Designing a minibinder against the bifunctional protein HldE

The target is the bifunctional protein HldE from Gammaproteobacteria, possibly a single domain of it.

Target sequence: MKVTLPDFRRAGVLVVGDVMLDRYWYGPTSRISPEAPVPVVKVETIEERPGGAANVAMNIASLGANSRLVGLTGIDDAARALSAKLNEVNVRCDFVSVPTHPTITKLRVLSRNQQLIRLDFEEGFSNVDPQPIMERIQQALPQIGALVLSDYAKGALSKVQGMIALARAAKVPGTDRPERHRF

Starting design, a 68-residue minibinder: RRLRPGDFLIAVVNEDSVFIFFVPADGDIEVFELDRDDDSASFELSLDDGETLTISYRNGELVFELTR

A model of the two together, with the target as the first chain:
């Protein structure tokens, strides 16, 4: 059939890597705290933006492709915020939840055009068992035409060479993709 | 390059390098490296519908673009 859409968009794209949340708290500083010589910020607005591998997945979705994302998160409100933001733009998330670690989050507190402080929520994922990620990759491979491994050295890709080998073994001669995907 | 039904693409990005593995359905795997410090660092694939997929690395992110 000659009228075929590009395999890239049909087959879907799996992004695997280090995900993080950029969180912004905005509000006026009301006055010096009676507890300490620090400003008190009355938080009025919260903005959240996916980061790391999640940005790549969003970019792919914006092109009209079937975008899927695998990464490590904690069990916390940052993980829920990531999922909600990505779902809004049609990124299918399949996160591995790690109860012993927070979702990597960079929280910025701002008052009128100026950043006052940044709080980083992060414990490295390097010692986390890579098998759940490997299983998600293996399960998705028949349905995708591209794999993106986005490594920010936070631990999600501790077995990156194994991930490459898994994808090559599944796609080297005679391997076919599931019918529901395109590229 | 031309991306056809059955071809597969692997992109690996880390702090030091960007690699593109082009896995054709009926040929040898080809490996390309993008220079992260060069604004000419892009990889282009022709699609069956006449569009071009450009993969580049900018501001610490892998960026995908479609053009005709």
């Amino acid at each position: 059939m000659k009228v075929t859409l590009p395999d890239f968009r049909r087959a879907g794209v799996l992004v695997v890597g280090d995900v993080m949340l950029d969180r912004y708290w905005y509000g006026p500083t009301s006055r010096i705290s009676p507890e300490a010589p620090v400003p008190v910020v009355k938080v009025e607005t919260i903005e959240e933006r996916p980061g790391g591998a999640a940005n790549v997945a969003m970019n792919i979705a914006s092109l009209g492709a079937n975008s899927r994302l695998v990464g490590l998160t904690g069990i916390d409100d940052a993980a829920r915020a990531l999922s909600a933001k990505l779902n809004e733009v049609n990124v299918r998330c399949d996160f591995v939840s790690v109860p012993t670690h927070p979702t990597i989050t960079k929280l910025r507190v701002l008052s009128r055009n100026q950043q006052l402080i940044r709080l980083d929520f992060e414990e490295g994922f390097s010692n986390v068992d890579p098998q759940p990620i490997m299983e998600r990759i293996q399960q998705a491979l028949p349905q995708i035409g591209a794999l993106v491994l986005s490594d920010y050295a936070k631990g999600a890709l501790s077995k990156v060479q194994g991930m490459i080998a898994l994808a090559r073994a599944a796609k080297v001669p005679g391997t076919d993709r599931p019918e529901r995907h395109r590229f | 390059r031309r991306l056809r039904p059955g071809d597969f693409l692997i992109a690996v990005v880390n702090e030091d390098s960007v690699f593109i593995f082009f896995v054709p359905a009926d040929g040898d795997i080809e490996v390309f490296e993008l220079d992260r410090d060069d604004d000419s660092a892009s990889f282009e694939l022709s699609l069956d519908d006449g569009e071009t997929l450009t993969i580049s690395y900018r501001n610490g992110e892998l960026v995908f673009e479609l053009t005709r």

All structures and binding effects here come from computation, with no laboratory measurement behind them.

The binder lays its first strand alongside the target's Gly145 to Asp151, pairing backbones through its own Leu9, Ala11 and Val13. On one side of this joined sheet, binder Ile10, Val12, Phe21 and Ile29 meet the helical stretch bearing target Ile164, Ala167 and Arg168. On the other, the binder's sixth strand lies against the helical residues from target Asn55 to Leu63. Binder Asp49 and Glu51 form salt bridges with target Arg9. Every substitution below is made in the binder, starting from the running best.

Trial 1. Binder Arg2, in a loop, has no steady contact with the target. What does R2E do? Prediction: The modelled interaction gets stronger, and this variant becomes the running best. Glu2 makes no steady contact either, and binder Phe64 loses its contact with target Phe8. The contacts do not explain the gain, though reversing a charge could act at a distance.

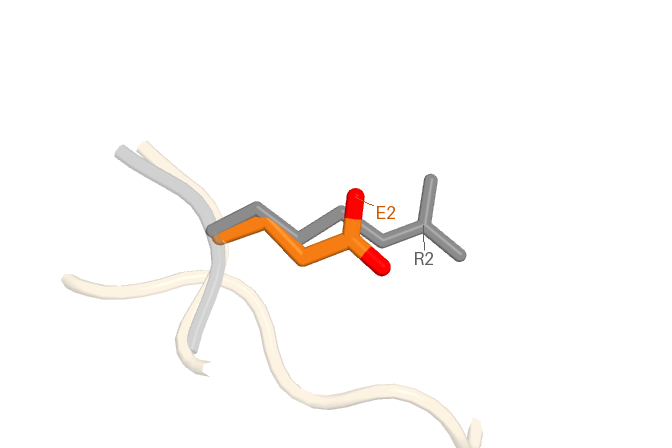
R2E, with no target residue near enough to draw; close-ups show the old side chain in gray, the new in orange and target residues in blue. Throughout, dashed lines are the polar contacts of just the one model drawn; the text counts only contacts that most of the models share.

Trial 2. Binder Val23, on the second strand, rests against target Val172. How does V23F fare? Prediction: Predicted binding is reduced, so Val23 stays. The ring reaches target Arg168 as well as Val172, and binder Ile10 picks up target Ile164. Despite the added contacts, phenylalanine may be too bulky to sit comfortably here.

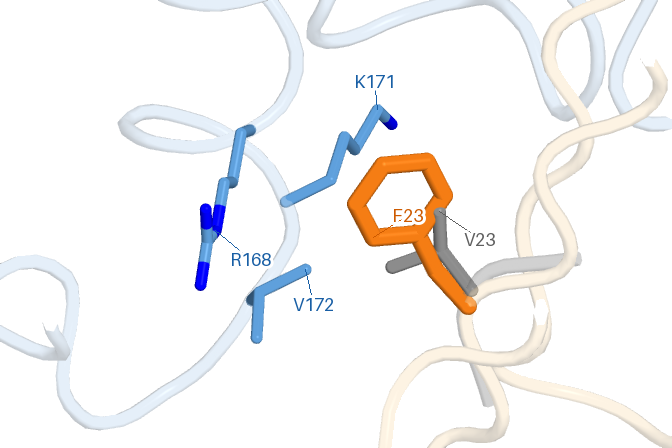
V23F with target Arg168, Lys171 and Val172.

Trial 3. Binder Leu9 hydrogen-bonds through its backbone to target Gly145 and Leu147, while its side chain touches Ala146. What follows from L9Y? Prediction: The change is predicted to be severely damaging and is dropped. No reliable bound arrangement emerges. A plausible inference is that the large, polar-tipped ring cannot fit where leucine sits beside the paired strands.

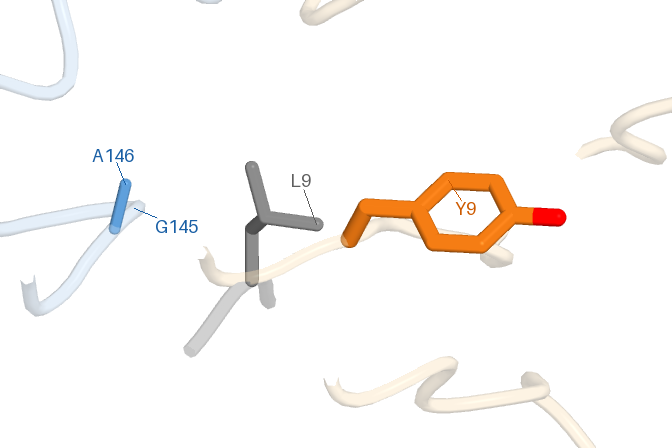
L9Y laid onto the earlier design's pose, with target Gly145 and Ala146.

Trial 4. Binder Glu61, on the sixth strand, forms a hydrogen bond with target Asn55. What is the effect of E61Q? Prediction: There is a large predicted gain, and Gln61 is carried forward. It lies against Asn55 without that hydrogen bond. Glutamine has nearly the shape of glutamate but no charge, so the benefit may come from no longer stripping water from a carboxylate at the interface.

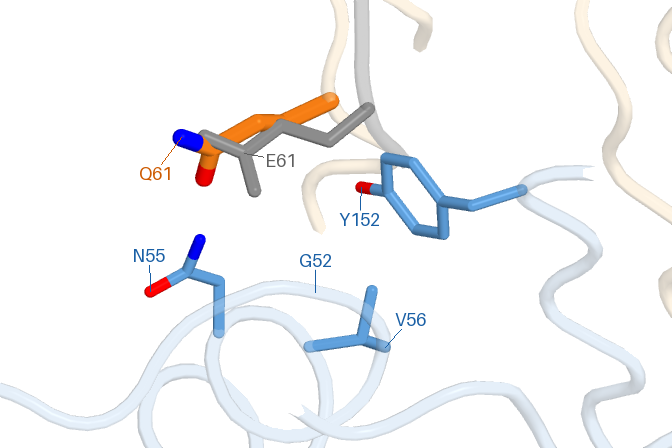
E61Q with target Gly52, Asn55, Val56 and Tyr152.

Trial 5. With Gln61 in place, binder Val23 only grazes target Val172. How does V23F do in this setting? Prediction: The modelled interaction gets much weaker, and valine is retained. Phe23 again meets target Arg168 and Val172, but binder Phe21 loses target Ile164 and binder Gln61 loses target Asn55. Losses so far apart suggest that the ring shifts the way the whole binder sits.

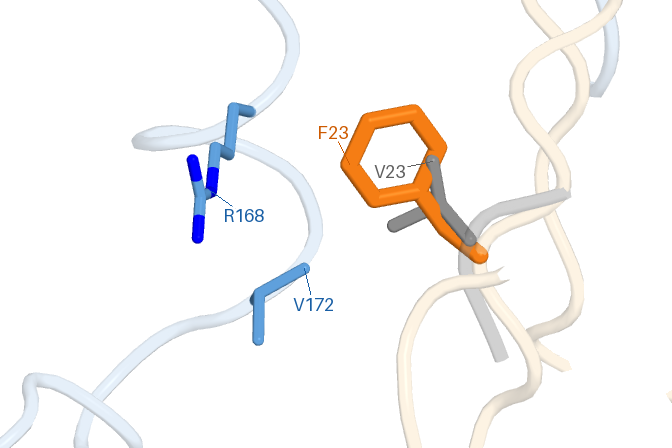
V23F with target Arg168 and Val172.

Trial 6. Binder Leu62, on the sixth strand, lightly brushes target Val56, Asn59 and Val148. What happens with its isomer, in L62I? Prediction: It is predicted to be strongly deleterious, so Leu62 remains. Ile62 settles against target Val56, and binder Ile10 gains target Leu147, which does not account for the loss. Branching nearer the backbone may fit this position poorly.

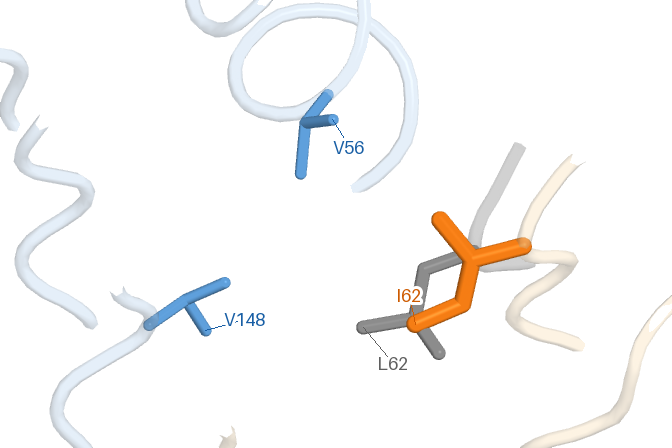
L62I with target Val56 and Val148.

Trial 7. Binder Val13 pairs through its backbone with target Leu149 and Asp151. What does the smaller side chain of V13A bring? Prediction: Predicted binding is improved, and Ala13 joins the running best. The pairing survives, and the backbone of binder Gly60 now hydrogen-bonds to target Tyr152. Trimming the side chain perhaps lets the neighboring loop settle closer to the target.

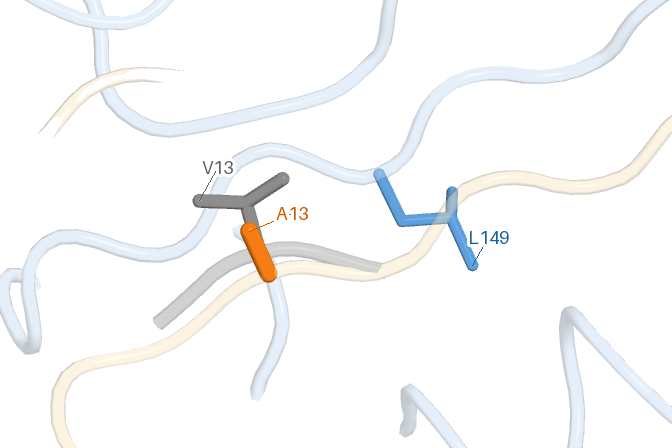
V13A with target Leu149.

Trial 8. Binder Leu47, on the fourth strand, makes no steady target contact. How does L47Q turn out? Prediction: A large predicted loss rules it out. Gln47 hydrogen-bonds to the backbone of target Phe8, but the salt bridge from binder Asp49 to target Arg9 disappears, as does the bond from binder Gly60 to target Tyr152. Binder Arg68 also comes near the like-charged Arg9. Leucine probably helps hold this part of the binder in shape.

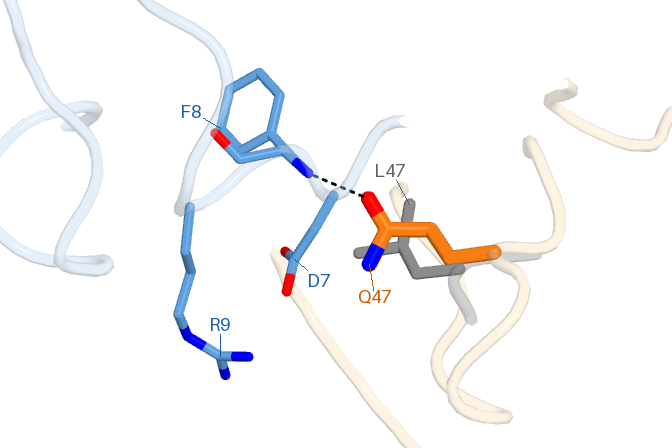
L47Q with target Asp7, Phe8 and Arg9.

Trial 9. Binder Ala13 makes backbone hydrogen bonds with target Leu149 and Asp151. What comes of A13P? Prediction: Predicted binding is sharply reduced, and alanine is kept. The variant cannot be placed on the target with confidence. Valine and alanine both offer a backbone NH, whereas proline has none, so it probably breaks the strand pairing.

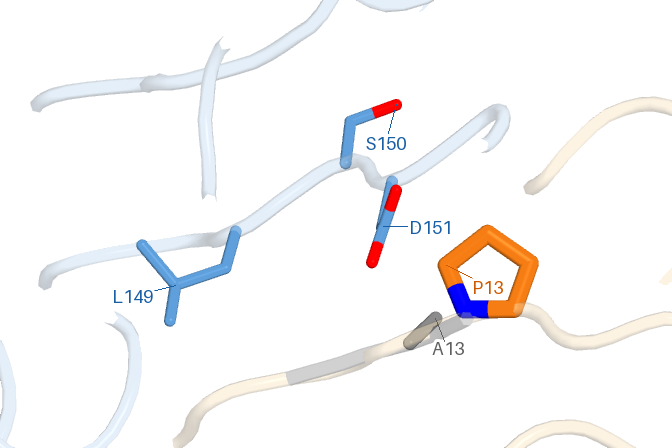
A13P with target Leu149, Ser150 and Asp151.

Trial 10. Binder Phe64 nestles among target Val56, Ile60 and Val148, and its backbone hydrogen-bonds to target Asn59. What does F64W do here? Prediction: The substitution is predicted to be highly damaging and is set aside. Trp64 keeps Ile60, Val148 and Asn59 and reaches target Phe8 and Val13, but leaves Val56. Binder Phe19 gains target Phe183, while binder Gly60 loses target Tyr152 and binder Leu66 loses target Arg9. The larger ring seems to push the binder out of position.

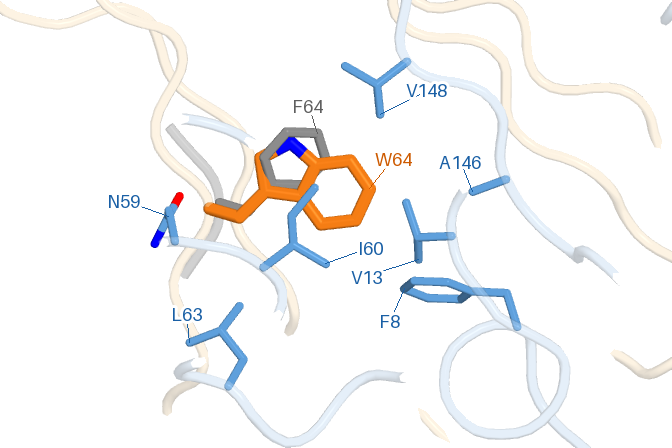
F64W with target Phe8, Val13, Asn59, Ile60, Leu63, Ala146 and Val148.

Trial 11. Binder Val12, in the paired strand, touches target Leu149 and Ile164. What is the result of adding a carbon with V12I? Prediction: The modelled interaction gets weaker, so Val12 stays. Ile12 keeps both partners, but binder Ile10 loses target Ala167 and binder Phe21 loses target Ile164. The extra bulk may hold the target helix away from these neighbors.

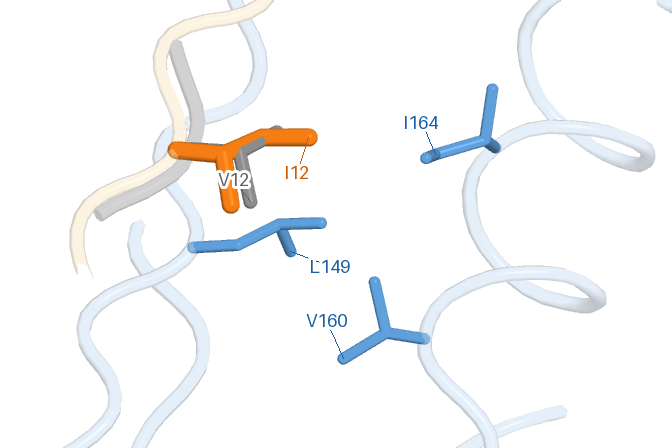
V12I with target Leu149, Val160 and Ile164.

Trial 12. Binder Phe64 still sits among target Val56, Ile60 and Val148, with its backbone bonded to Asn59. How does F64I compare? Prediction: It brings a steep predicted loss and is discarded. No dependable model of the complex results. Taken with the tryptophan variant, this suggests that the pocket needs phenylalanine's size and flat shape, and that being hydrophobic is not enough.

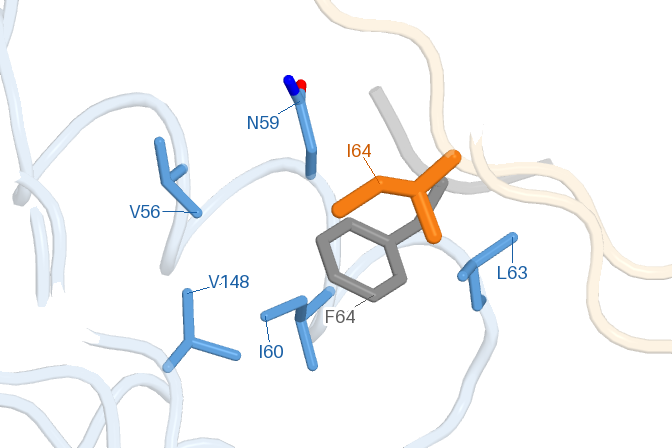
F64I with target Val56, Asn59, Ile60, Leu63 and Val148.

Trial 13. Binder Glu65, on the sixth strand, is in only marginal contact with target Leu63. What does the charge reversal E65R do? Prediction: It is predicted to be deleterious, and glutamate remains. Arg65 is just as marginal against Leu63, while binder Phe64 loses target Val56. The harm may be indirect, through a small shift of the strand.

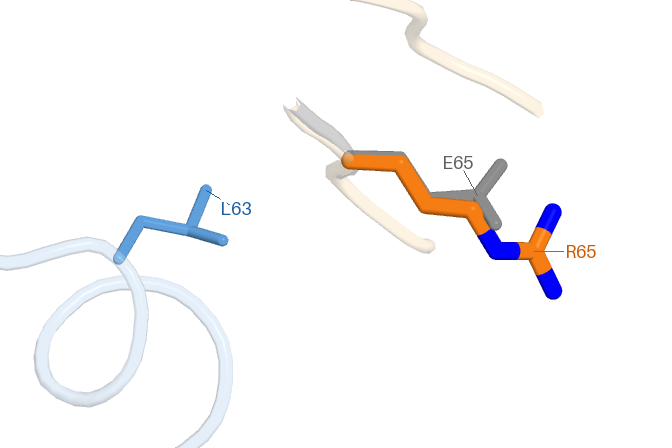
E65R with target Leu63.

Trial 14. Binder Asp28 lies in a loop without a steady target contact. What happens with D28W? Prediction: Predicted binding is greatly reduced, so Asp28 is retained. Trp28 leans on target Arg180, and the backbone of binder Gly6 bonds to target Asp7. However, binder Gly60 loses target Tyr152 and binder Phe64 loses target Val56. The new contact at the rim may tilt the binder, and it also removes a negative charge near target arginines.

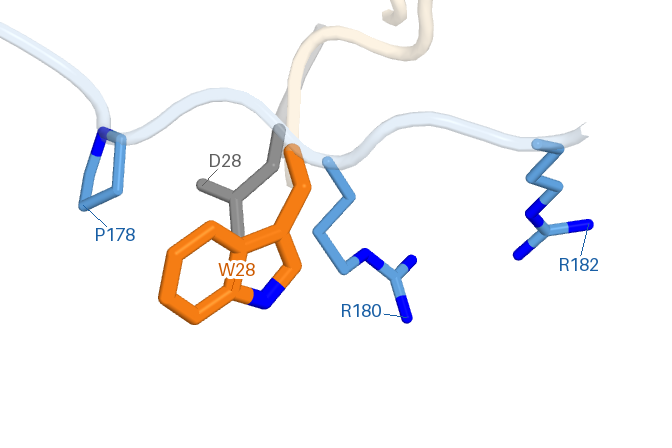
D28W with target Pro178, Arg180 and Arg182.

Trial 15. Binder Leu66, on the sixth strand, touches target Arg9 and Leu63. How does L66P fare? Prediction: The modelled interaction gets far weaker, and the variant is dropped. Its placement on the target is uncertain. Proline probably distorts the strand that carries binder Phe64, besides giving up leucine's hydrophobic reach.

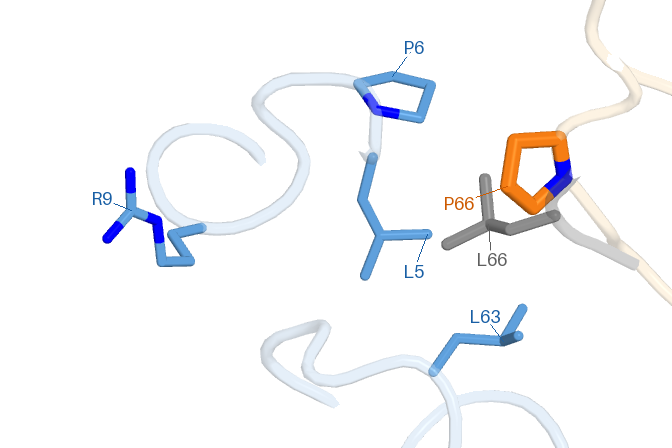
L66P with target Leu5, Pro6, Arg9 and Leu63.

Trial 16. Binder Val12 lies against target Leu149 and Ile164. What is the outcome of V12P? Prediction: The predicted loss is large, leaving the running best as it is. No convincing bound structure is found. Where isoleucine seems only to crowd the site, proline likely disrupts the backbone between binder Ala11 and Ala13, both of which pair with the target.

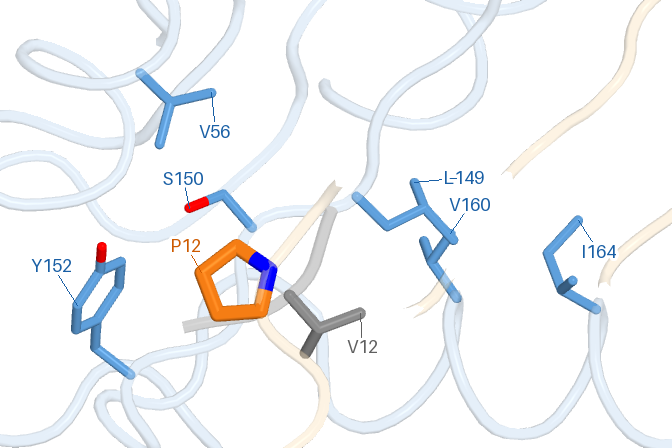
V12P with target Val56, Leu149, Ser150, Tyr152, Val160 and Ile164.

Trial 17. Binder Ile29, in a loop, rests against target Arg168. What does I29E change? Prediction: It is predicted to be beneficial, and Glu29 enters the running best. Glutamate keeps the contact with Arg168 and adds a salt bridge to it. The likely advantage is that its carbons can still lie along the arginine while its carboxylate matches the positive charge.

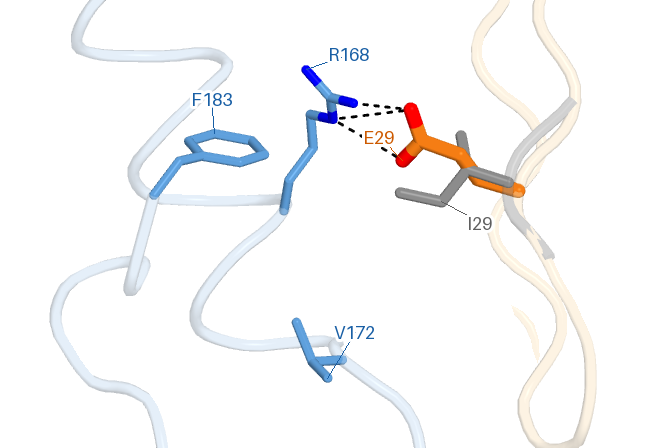
I29E with target Arg168, Val172 and Phe183.

Trial 18. Binder Leu9 pairs with the backbone of target Gly145 and Leu147 and touches Ala146. What follows from L9Q? Prediction: It is predicted to be very damaging, so leucine stays. Gln9 preserves the pairing but loses Ala146. Binder Ile10 gains target Ile164, but binder Phe8, Glu29 and Gly60 lose their contacts with target Leu141, Arg168 and Tyr152, respectively. Together with the tyrosine result, this points to a need for a nonpolar side chain of moderate size.

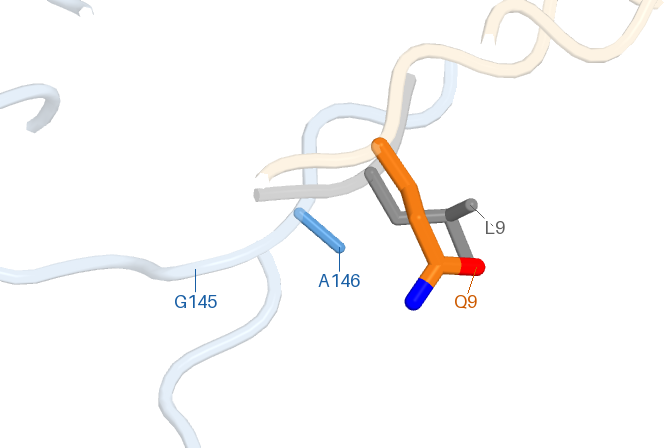
L9Q with target Gly145 and Ala146.

The best design overall is R2E/V13A/I29E/E61Q. Its predicted binding is much improved over the start, and its interface is modelled with confidence.

Final sequence: RELRPGDFLIAVANEDSVFIFFVPADGDEEVFELDRDDDSASFELSLDDGETLTISYRNGQLVFELTR

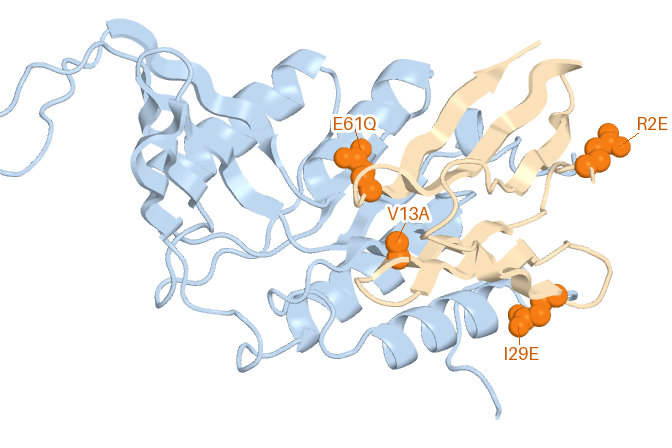
The final complex, with the target in pale blue, the binder in pale orange and the side chains that differ from the start as orange spheres.

For this target, the predictions favor an unbroken binder strand paired with target Gly145 to Asp151, carrying leucine at binder position 9, valine at 12 and a small alanine at 13. Binder Phe8, never varied, covers the patch around target Leu141 and Leu147. On the sixth strand, they favor phenylalanine at 64 for the pocket of target Val56, Ile60 and Val148, leucines at 62 and 66, and neutral glutamine at 61 beside target Asn55. At the rim, acidic groups suit the target's arginines, with binder Glu29 meeting Arg168 and binder Asp49 and Glu51 meeting Arg9. Glutamate is also preferred to arginine at binder positions 2 and 65, for less clear reasons.

The predictions disfavor proline in the contacting strands, glutamine in place of binder Leu9 or Leu47, and larger aromatic side chains at binder positions 9, 23, 28 and 64. An added contact tends to be a poor trade when it unsettles the existing fit.